Side-chain swaps in a minibinder for a PaaI family thioesterase

How can a small helical protein grip a surface where charged and oily groups lie side by side? This site on a PaaI family thioesterase from Streptomycetaceae spans a helix, several strands and their loops. It is rich in acids, with arginines and nonpolar patches among them, so a binder must cover the greasy parts without stranding the charges. All structures and binding effects described here are computed, and none is measured.

Target sequence: MPDTLTLPRGFPAPGDTTAGRRYLDELIAGIAREPSCMDRLSLPRPDTWAPGEVTAVTAFGADVLLNFGTVFGGHIAALIDHFAGLAMLTVLREGTAIVTAGLEVAYRAPLLPGPAVIEARVRALGSRHARVEVVFRQEGTVTSVGTVEQVIVRAAAADVAAHVAPAHVAPGQEGDRLTVG

Starting binder, 93 residues: SEEEKKEKKLVKKIEKLIKTALKEGEEIEKNGGSASEFVKAIKKFRKKVEKVVKKNLKYKGALEEVFKLLRKARKKLLKILRKIMKKEKRRKK

The two are predicted to dock like this:
Amino acid sequence: MPDTLTLPRGFPAPGDTTAGRRYLDELIAGIAREPSCMDRLSLPRPDTWAPGEVTAVTAFGADVLLNFGTVFGGHIAALIDHFAGLAMLTVLREGTAIVTAGLEVAYRAPLLPGPAVIEARVRALGSRHARVEVVFRQEGTVTSVGTVEQVIVRAAAADVAAHVAPAHVAPGQEGDRLTVG
Amino acid sequence: SEEEKKEKKLVKKIEKLIKTALKEGEEIEKNGGSASEFVKAIKKFRKKVEKVVKKNLKYKGALEEVFKLLRKARKKLLKILRKIMKKEKRRKK
């Protein structure tokens, strides 16, 4: 793993968790710049956050179902990685980013069309590593549980060009959603 | 000032959207409506909020208040949804 990861323009300055939380607020409000893969993979926005926690309500339609009418397990894995990254933004310091190092899924029951609640919660947070648990509930029953292991790396603020980690773009400058602290 | 009036108007618009969404959610829960019906209401609320916020991006101070209001509102909406989902589970037993 590289010690420093080049990030897209506008990733937050070191020493502050405010930029990640501001990005989440903007994402929830529909005004954040999202990585293009979020649209391509139909990854929903979160609904709310707290320190160490992100929650979303979403519904699954035909575009992510298998022939038997259950949600594709690969899509569930993509959702797990997505929301683990979002949960980390609530605690990730400016000037750092995360890289997914491991992802495990327990598929305990079929995930069906219709609404589900997705809850991502940071379970361990060190200086270089983190672990996030992501739980899917449908009709009060846990259907899937994901665990994501992440490496925390430094981000180069001045040379941000591309983003390769599941973390996302920090808020921008005045009049733009890109910013530096 | 004129800017302060527009900022207050933005916050009041969001408060009204929140009130409407909460009322709609409570009615769905009370009347035995489905979680799918509620999620459609949440999606409608999200689109209306996005439209208002996009028109008012320059009012940074007011947007901070708006974000706080939305976080609180969405926690309340999630609580309502969980009640609806529990009732659906009992009916489908």

Every swap is in the binder, and each candidate is compared with the parent, the best design up to that point.

1. What does Leu57→Gln do in the loop between the binder's second and third helices? The leucine rests against target Ile31. The candidate outperforms its parent in silico by a wide margin, and Gln57 is carried forward. Glutamine touches the same isoleucine, so the contacts do not explain the gain, though a polar tip may suit a partly exposed loop.

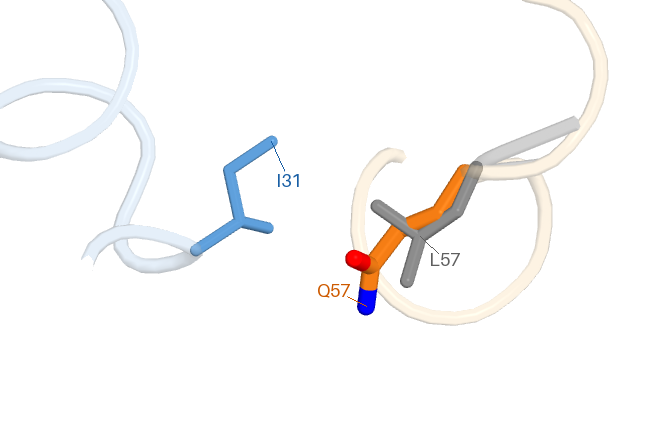
Leu57→Gln beside target Ile31, with the old side chain gray, the new one orange and target residues blue. Throughout, dashed lines are the polar contacts of just the one model drawn; the text goes by what most predictions agree on, which may be fewer bonds.

2. How do Arg71→Gly and Leu78→Thr fare together in the third helix? Arg71 forms a salt bridge with target Asp25 and lies against Trp49, while Leu78 covers target Thr55 and Val57. The candidate scores far below the parent, and no reliable bound arrangement emerges. Glycine removes the charge pair and can loosen a helix, and threonine offers less nonpolar surface. Either swap could be responsible.

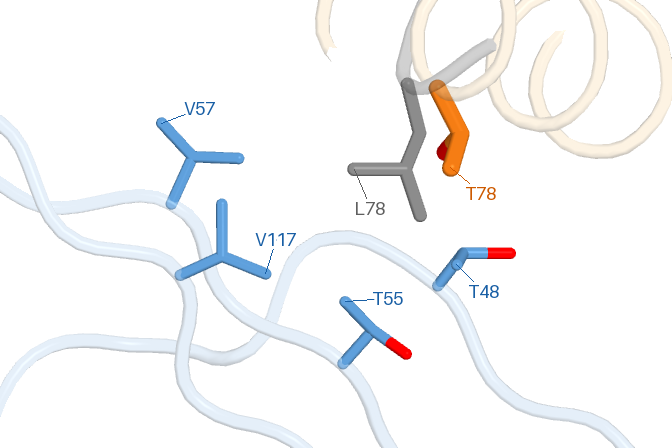
Leu78→Thr, overlaid on the parent's pose, with target Thr48, Thr55, Val57 and Val117.

3. What follows from Glu50→Ala with Gly61→Lys? Glu50, in the second helix, touches target Gly30 and pairs with Arg45; Gly61, in the third, has no lasting target contact. The modelled interaction gets weaker. Ala50 only grazes target Ala29 and Gly30, and Lys61 finds no partner. Elsewhere, binder Arg71 loses its packing against target Asp25, while Arg74 gains a salt bridge to target Asp47 and Met85 meets target Gln138. The blame cannot be assigned from this pair alone.

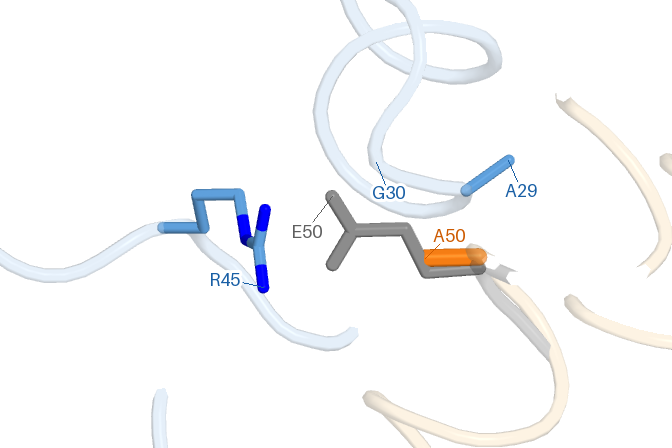
Glu50→Ala with target Ala29, Gly30 and Arg45.

4. How does Gln57→Met change the loop? The glutamine sits against target Ile31. This candidate is inferior by the score. Methionine keeps that contact, but binder Val39, Arg71 and Met85 lose packing on target Val57, Asp25 and Val117, respectively. Those distant losses suggest a small shift of the whole binder.

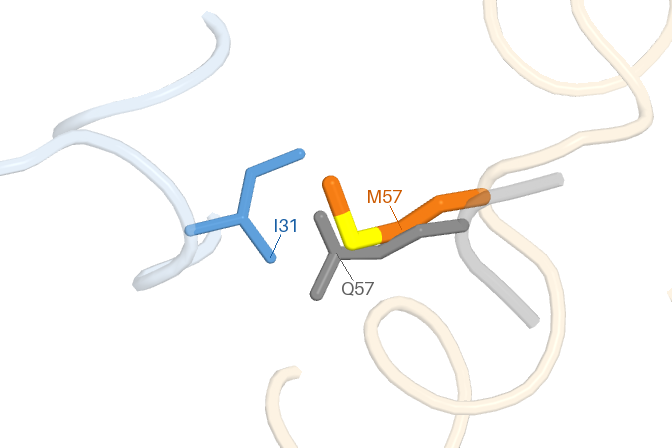
Gln57→Met beside target Ile31.

5. What comes of Val53→Ser with Leu78→Ile? Val53, in the second helix, leans on target Ile31, and Leu78 lies over target Thr55 and Val57. The candidate scores above the parent, and both swaps are kept. Ser53 just brushes target Ala29 and Ile31, while Ile78 rests on Thr55. Binder Leu70 now reaches target Ala29, Arg71 gains a backbone hydrogen bond with target Thr48, and Arg74 pairs with target Asp47. The third helix may be seating better, though neither swap can be credited separately.

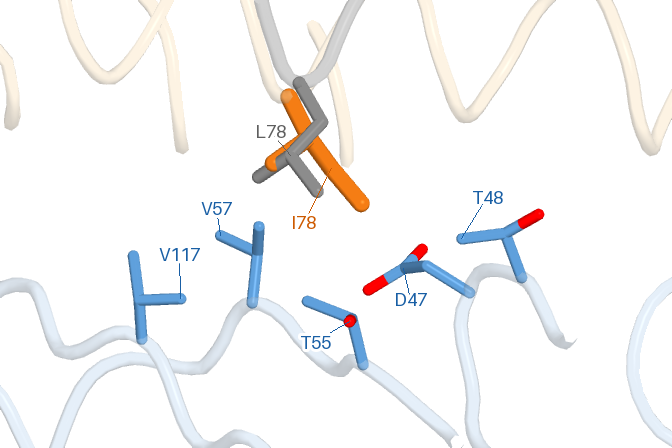
Leu78→Ile with target Asp47, Thr48, Thr55, Val57 and Val117.

6. What about the neighboring swaps Leu70→Met and Arg71→Gln? Leu70 touches target Ala29, and Arg71 engages target Asp25, Thr48 and Trp49. The candidate underperforms badly in silico, with no dependable docked structure. Glutamine can hydrogen-bond but cannot form a salt bridge. The lost charge is a plausible cause, although the methionine may contribute.

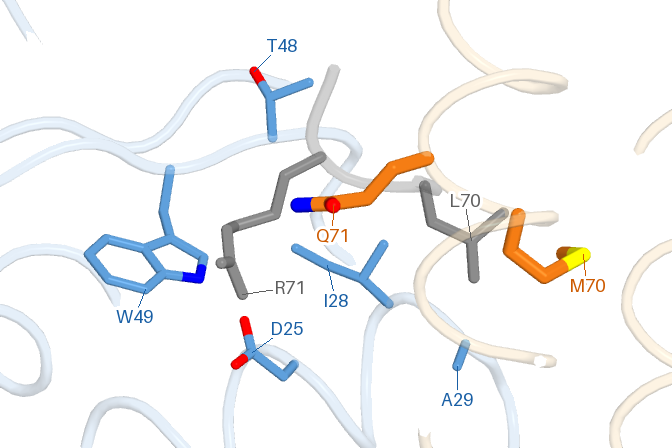
Arg71→Gln and Leu70→Met with target Asp25, Ile28, Ala29, Thr48 and Trp49.

7. How does the loop respond to Gln57→Pro? The parent's glutamine contacts target Ile31. The result scores below the parent. Proline makes no persistent target contact, and binder Leu63 meets Ile31 instead. Proline restricts the backbone and lacks an amide hydrogen, so it may reshape the loop unfavorably.

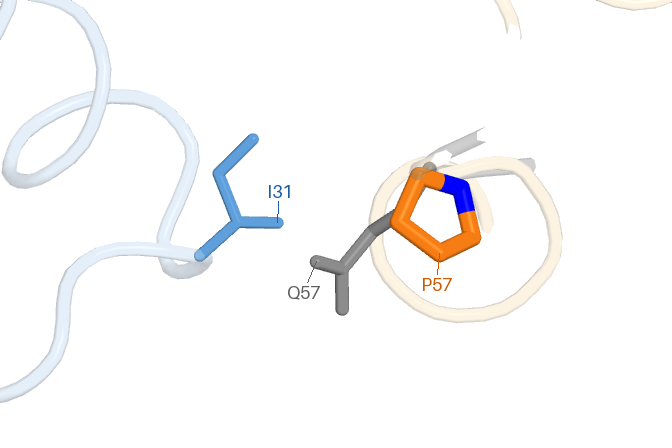
Gln57→Pro beside target Ile31.

8. What happens with Arg74→Asn, midway along the third helix? The arginine lies against target Ile28 and Asp47, hydrogen-bonding to the backbone of the first and forming a salt bridge with the second. The modelled interaction gets stronger, and this candidate becomes the parent. Asn74 touches target Asp47 and hydrogen-bonds to its backbone, while binder Leu70 gains contact with target Ile28. A compact amide may fit this spot well enough to outweigh the lost charge pair.

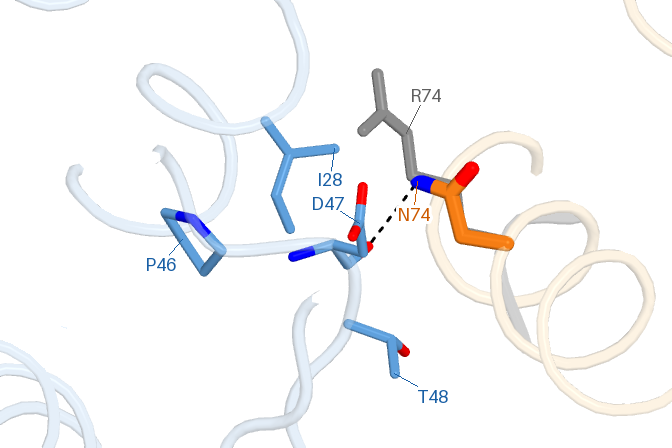
Arg74→Asn with target Ile28, Pro46, Asp47 and Thr48.

9. How does Arg46→Asn combine with Gln57→Tyr? In this parent, Arg46 reaches from the second helix to pair with target Asp47 and hydrogen-bond to the backbone of target Val57. Gln57 touches target Ile31. The candidate is far inferior by the score, and its placement on the target is uncertain. Asparagine is short and neutral, so it probably cannot do the arginine's job, but the pair leaves tyrosine's role open.

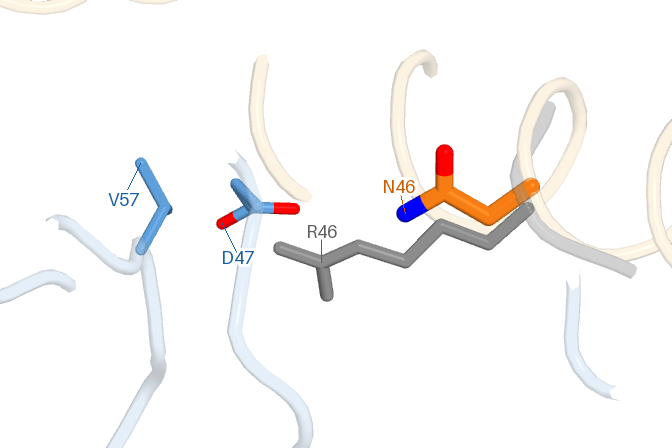
Arg46→Asn, overlaid on the parent's pose, with target Asp47 and Val57.

10. What is the effect of Glu64→Ala, early in the third helix? The glutamate forms a salt bridge with target Arg22. The candidate scores level with the parent, which stays. Ala64 has no regular partner, and binder Phe67 also loses touch with Arg22. A charge pair at the rim may add little because water competes for both partners.

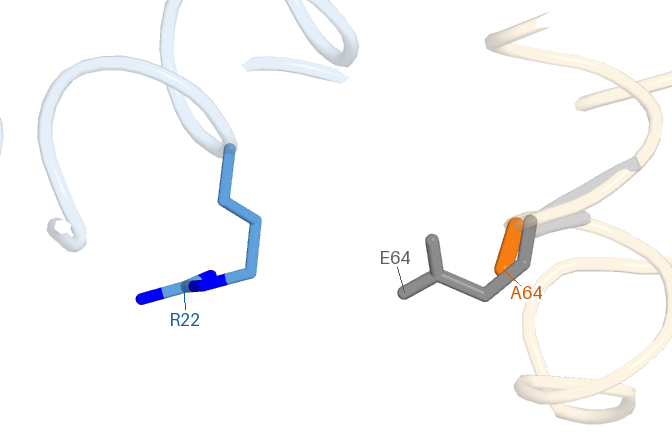
Glu64→Ala beside target Arg22.

11. What does Gln57→Tyr do alone? Again the outgoing glutamine rests on target Ile31. In silico, the two designs perform about equally, and glutamine remains. Tyrosine holds no steady contact, so touching Ile31 from here appears optional in this parent. That points to Arg46→Asn, alone or in combination, as the trouble in candidate 9.

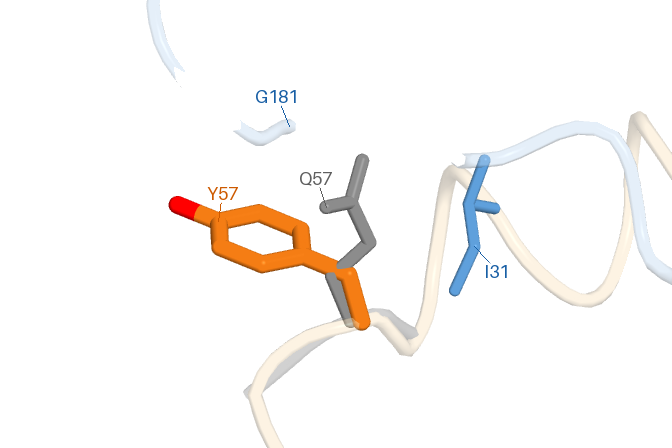
Gln57→Tyr with target Ile31 and Gly181.

12. Where does Glu50→Ala with Lys60→Pro lead? Glu50 contacts target Gly30 and Arg45, while Lys60, at the start of the third helix, has no consistent partner. The modelled interaction is essentially unchanged, and neither swap is kept. Ala50 still touches Gly30 but gives up the salt bridge, and binder Val49 picks up target Ala29. Pro60 stays off the target and is probably tolerated because a helix's first turn can accommodate proline.

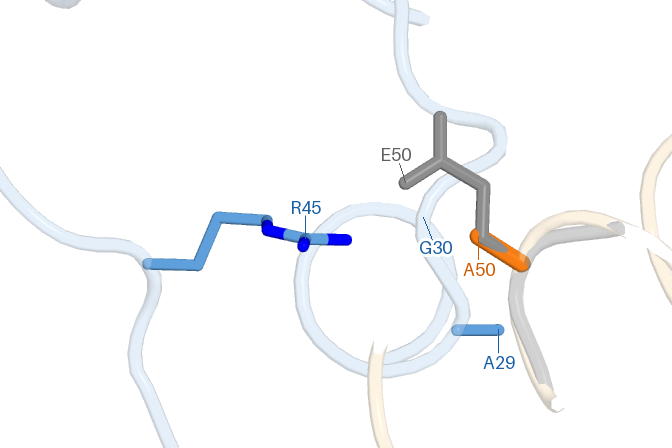
Glu50→Ala with target Ala29, Gly30 and Arg45.

13. How does Arg71→Phe fare? The arginine has a salt bridge to target Asp25, a backbone hydrogen bond with Thr48 and packing against Trp49. The candidate falls far below the parent in score. Phenylalanine makes only glancing contact with Thr48 and Trp49, though binder Leu63 gains target Ile31. This single swap isolates the position: a ring does not replace arginine, probably because the spot wants both reach and positive charge. The glycine and glutamine candidates fit that reading.

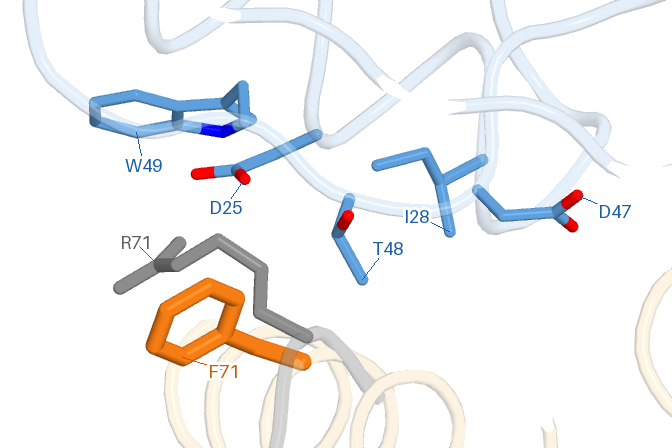
Arg71→Phe with target Asp25, Ile28, Asp47, Thr48 and Trp49.

14. What changes with Arg46→Lys? Arg46 engages target Asp47 and the backbone of target Val57. The candidate ties with the parent by the score, so arginine stays. Lysine preserves the salt bridge without the backbone hydrogen bond. Taken with the asparagine result, this suggests that a long, positive side chain is what counts.

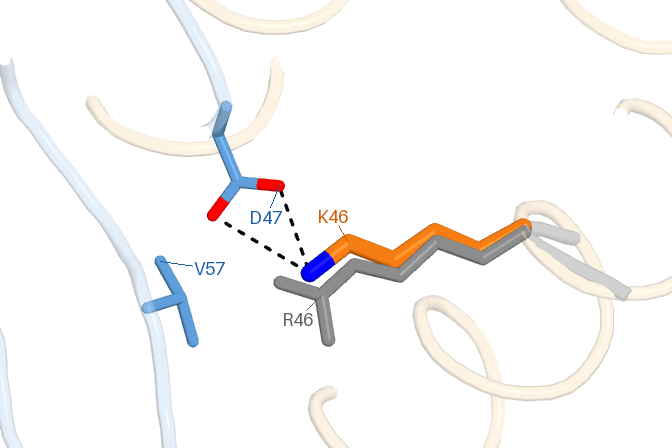
Arg46→Lys with target Asp47 and Val57.

15. How does Gln57→Met behave in the present parent? Gln57 still lies against target Ile31. The score hardly moves, and the swap is not adopted. Methionine keeps the contact, this time without losses elsewhere. The contrast with candidate 4 suggests that a swap's effect depends on the surrounding design.

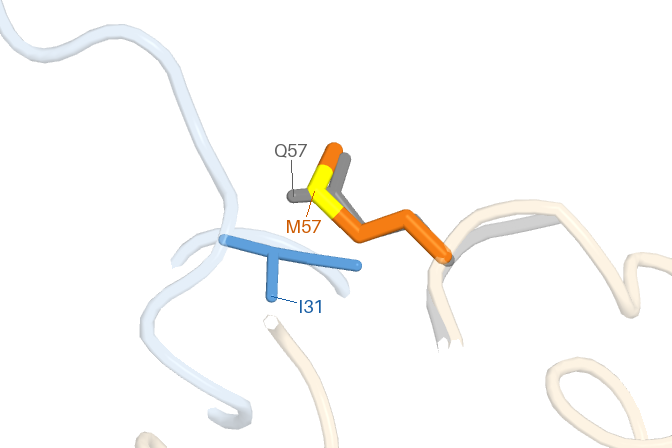
Gln57→Met beside target Ile31.

16. What does Glu50→Ala do by itself? The glutamate touches target Gly30 and pairs with Arg45. The candidate matches the parent in silico and does not replace it. Alanine retains Gly30, and binder Lys75 gains contact with target Thr48. The salt bridge seems dispensable here, so the drop in candidate 3 may reflect Gly61→Lys or that earlier parent.

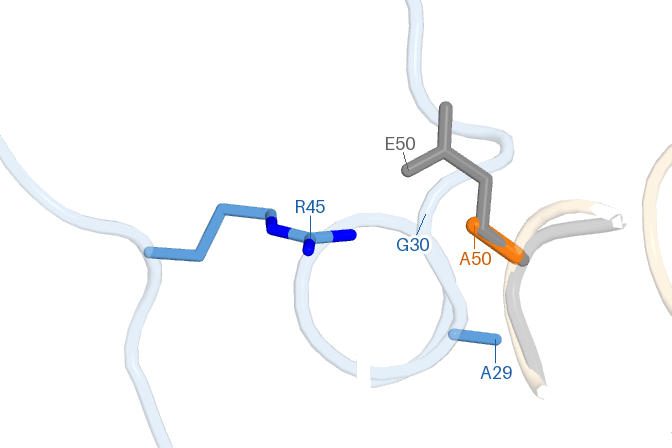
Glu50→Ala with target Ala29, Gly30 and Arg45.

17. And Lys13→Glu together with Glu50→Ala? Lys13, in the first helix, has no stable target contact, while Glu50 meets target Gly30 and Arg45. The modelled interaction stays about the same, as does the choice of parent. Ala50 again rests on Gly30 and Glu13 finds no partner, so the charge reversal is probably too remote to matter.

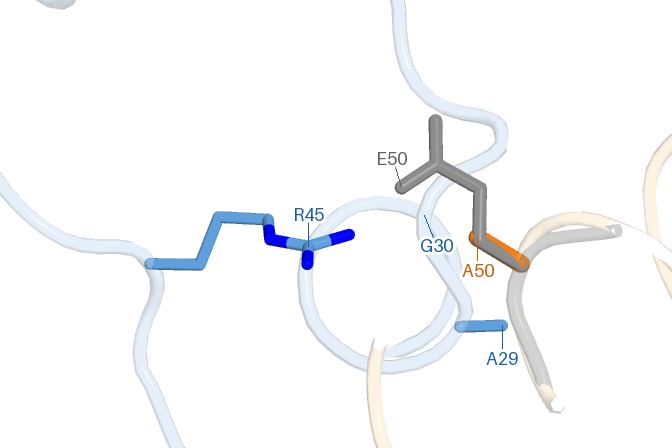
Glu50→Ala with target Ala29, Gly30 and Arg45.

18. What results from Arg46→Lys with Asn74→Asp? Both outgoing residues engage target Asp47, Arg46 through a salt bridge and Asn74 through packing and a backbone hydrogen bond; Arg46 also bonds to target Val57's backbone. The candidate underperforms in silico. Lys46 keeps the salt bridge and bonds to Asp47's backbone, but Asp74 merely touches that residue. Binder Val39, Ile78 and Met85 gain packing, while Ala35 and Leu70 lose some and Arg71 loses its bond to target Thr48. Since lysine alone was neutral, aspartate is the likelier cause: it lacks asparagine's side-chain hydrogen donor and sets one acid beside another.

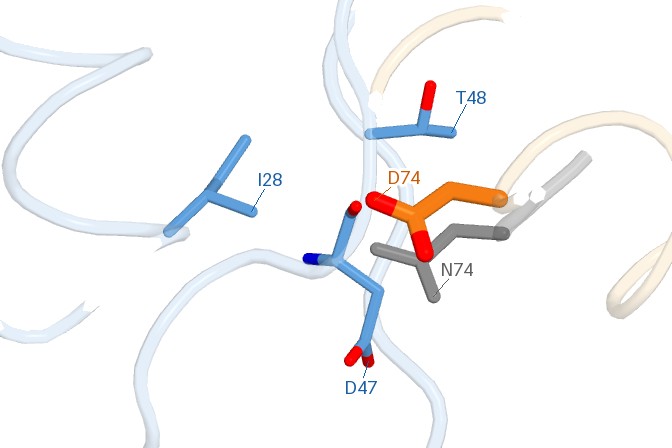
Asn74→Asp with target Ile28, Asp47 and Thr48.

The best design overall is candidate 8, carrying Val53→Ser, Leu57→Gln, Arg74→Asn and Leu78→Ile. It scores far above the starting binder, and its interface is predicted with confidence.

Final sequence: SEEEKKEKKLVKKIEKLIKTALKEGEEIEKNGGSASEFVKAIKKFRKKVEKVSKKNQKYKGALEEVFKLLRKANKKLIKILRKIMKKEKRRKK

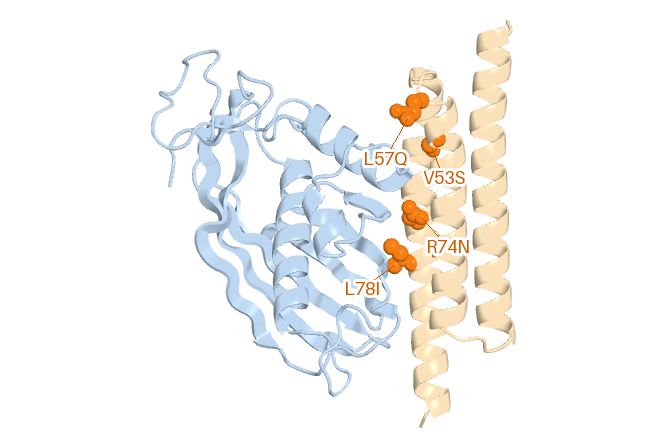
The whole final complex, with the target pale blue, the binder pale orange and side chains that differ from the start as orange spheres.

What, then, does this target want? The predictions favor long, positive side chains facing its central acids: arginine at binder position 71 for target Asp25, and arginine or lysine at 46 for target Asp47. At 74 they favor a small neutral amide that can hydrogen-bond to Asp47's backbone.

Nonpolar packing surrounds these anchors in the model. Binder Phe67 and Leu70 cover the target helix around Ala29, Ile78 and Leu81 meet target Val57, and Ala35, Ser36 and Val39 gather at target Pro115. Farther along, binder Arg82 pairs with target Glu119 and Lys92 with target Glu139, though neither was varied. Glutamine is favored over leucine at binder position 57, with methionine and tyrosine comparable in the final background, and Ser53 and Ile78 are supported only as a pair. The salt bridges from binder Glu50 and Glu64 each appear expendable.

The predictions argue against removing the positive charge at 71, against proline at 57 and, less directly, against asparagine at 46 or an acid at 74.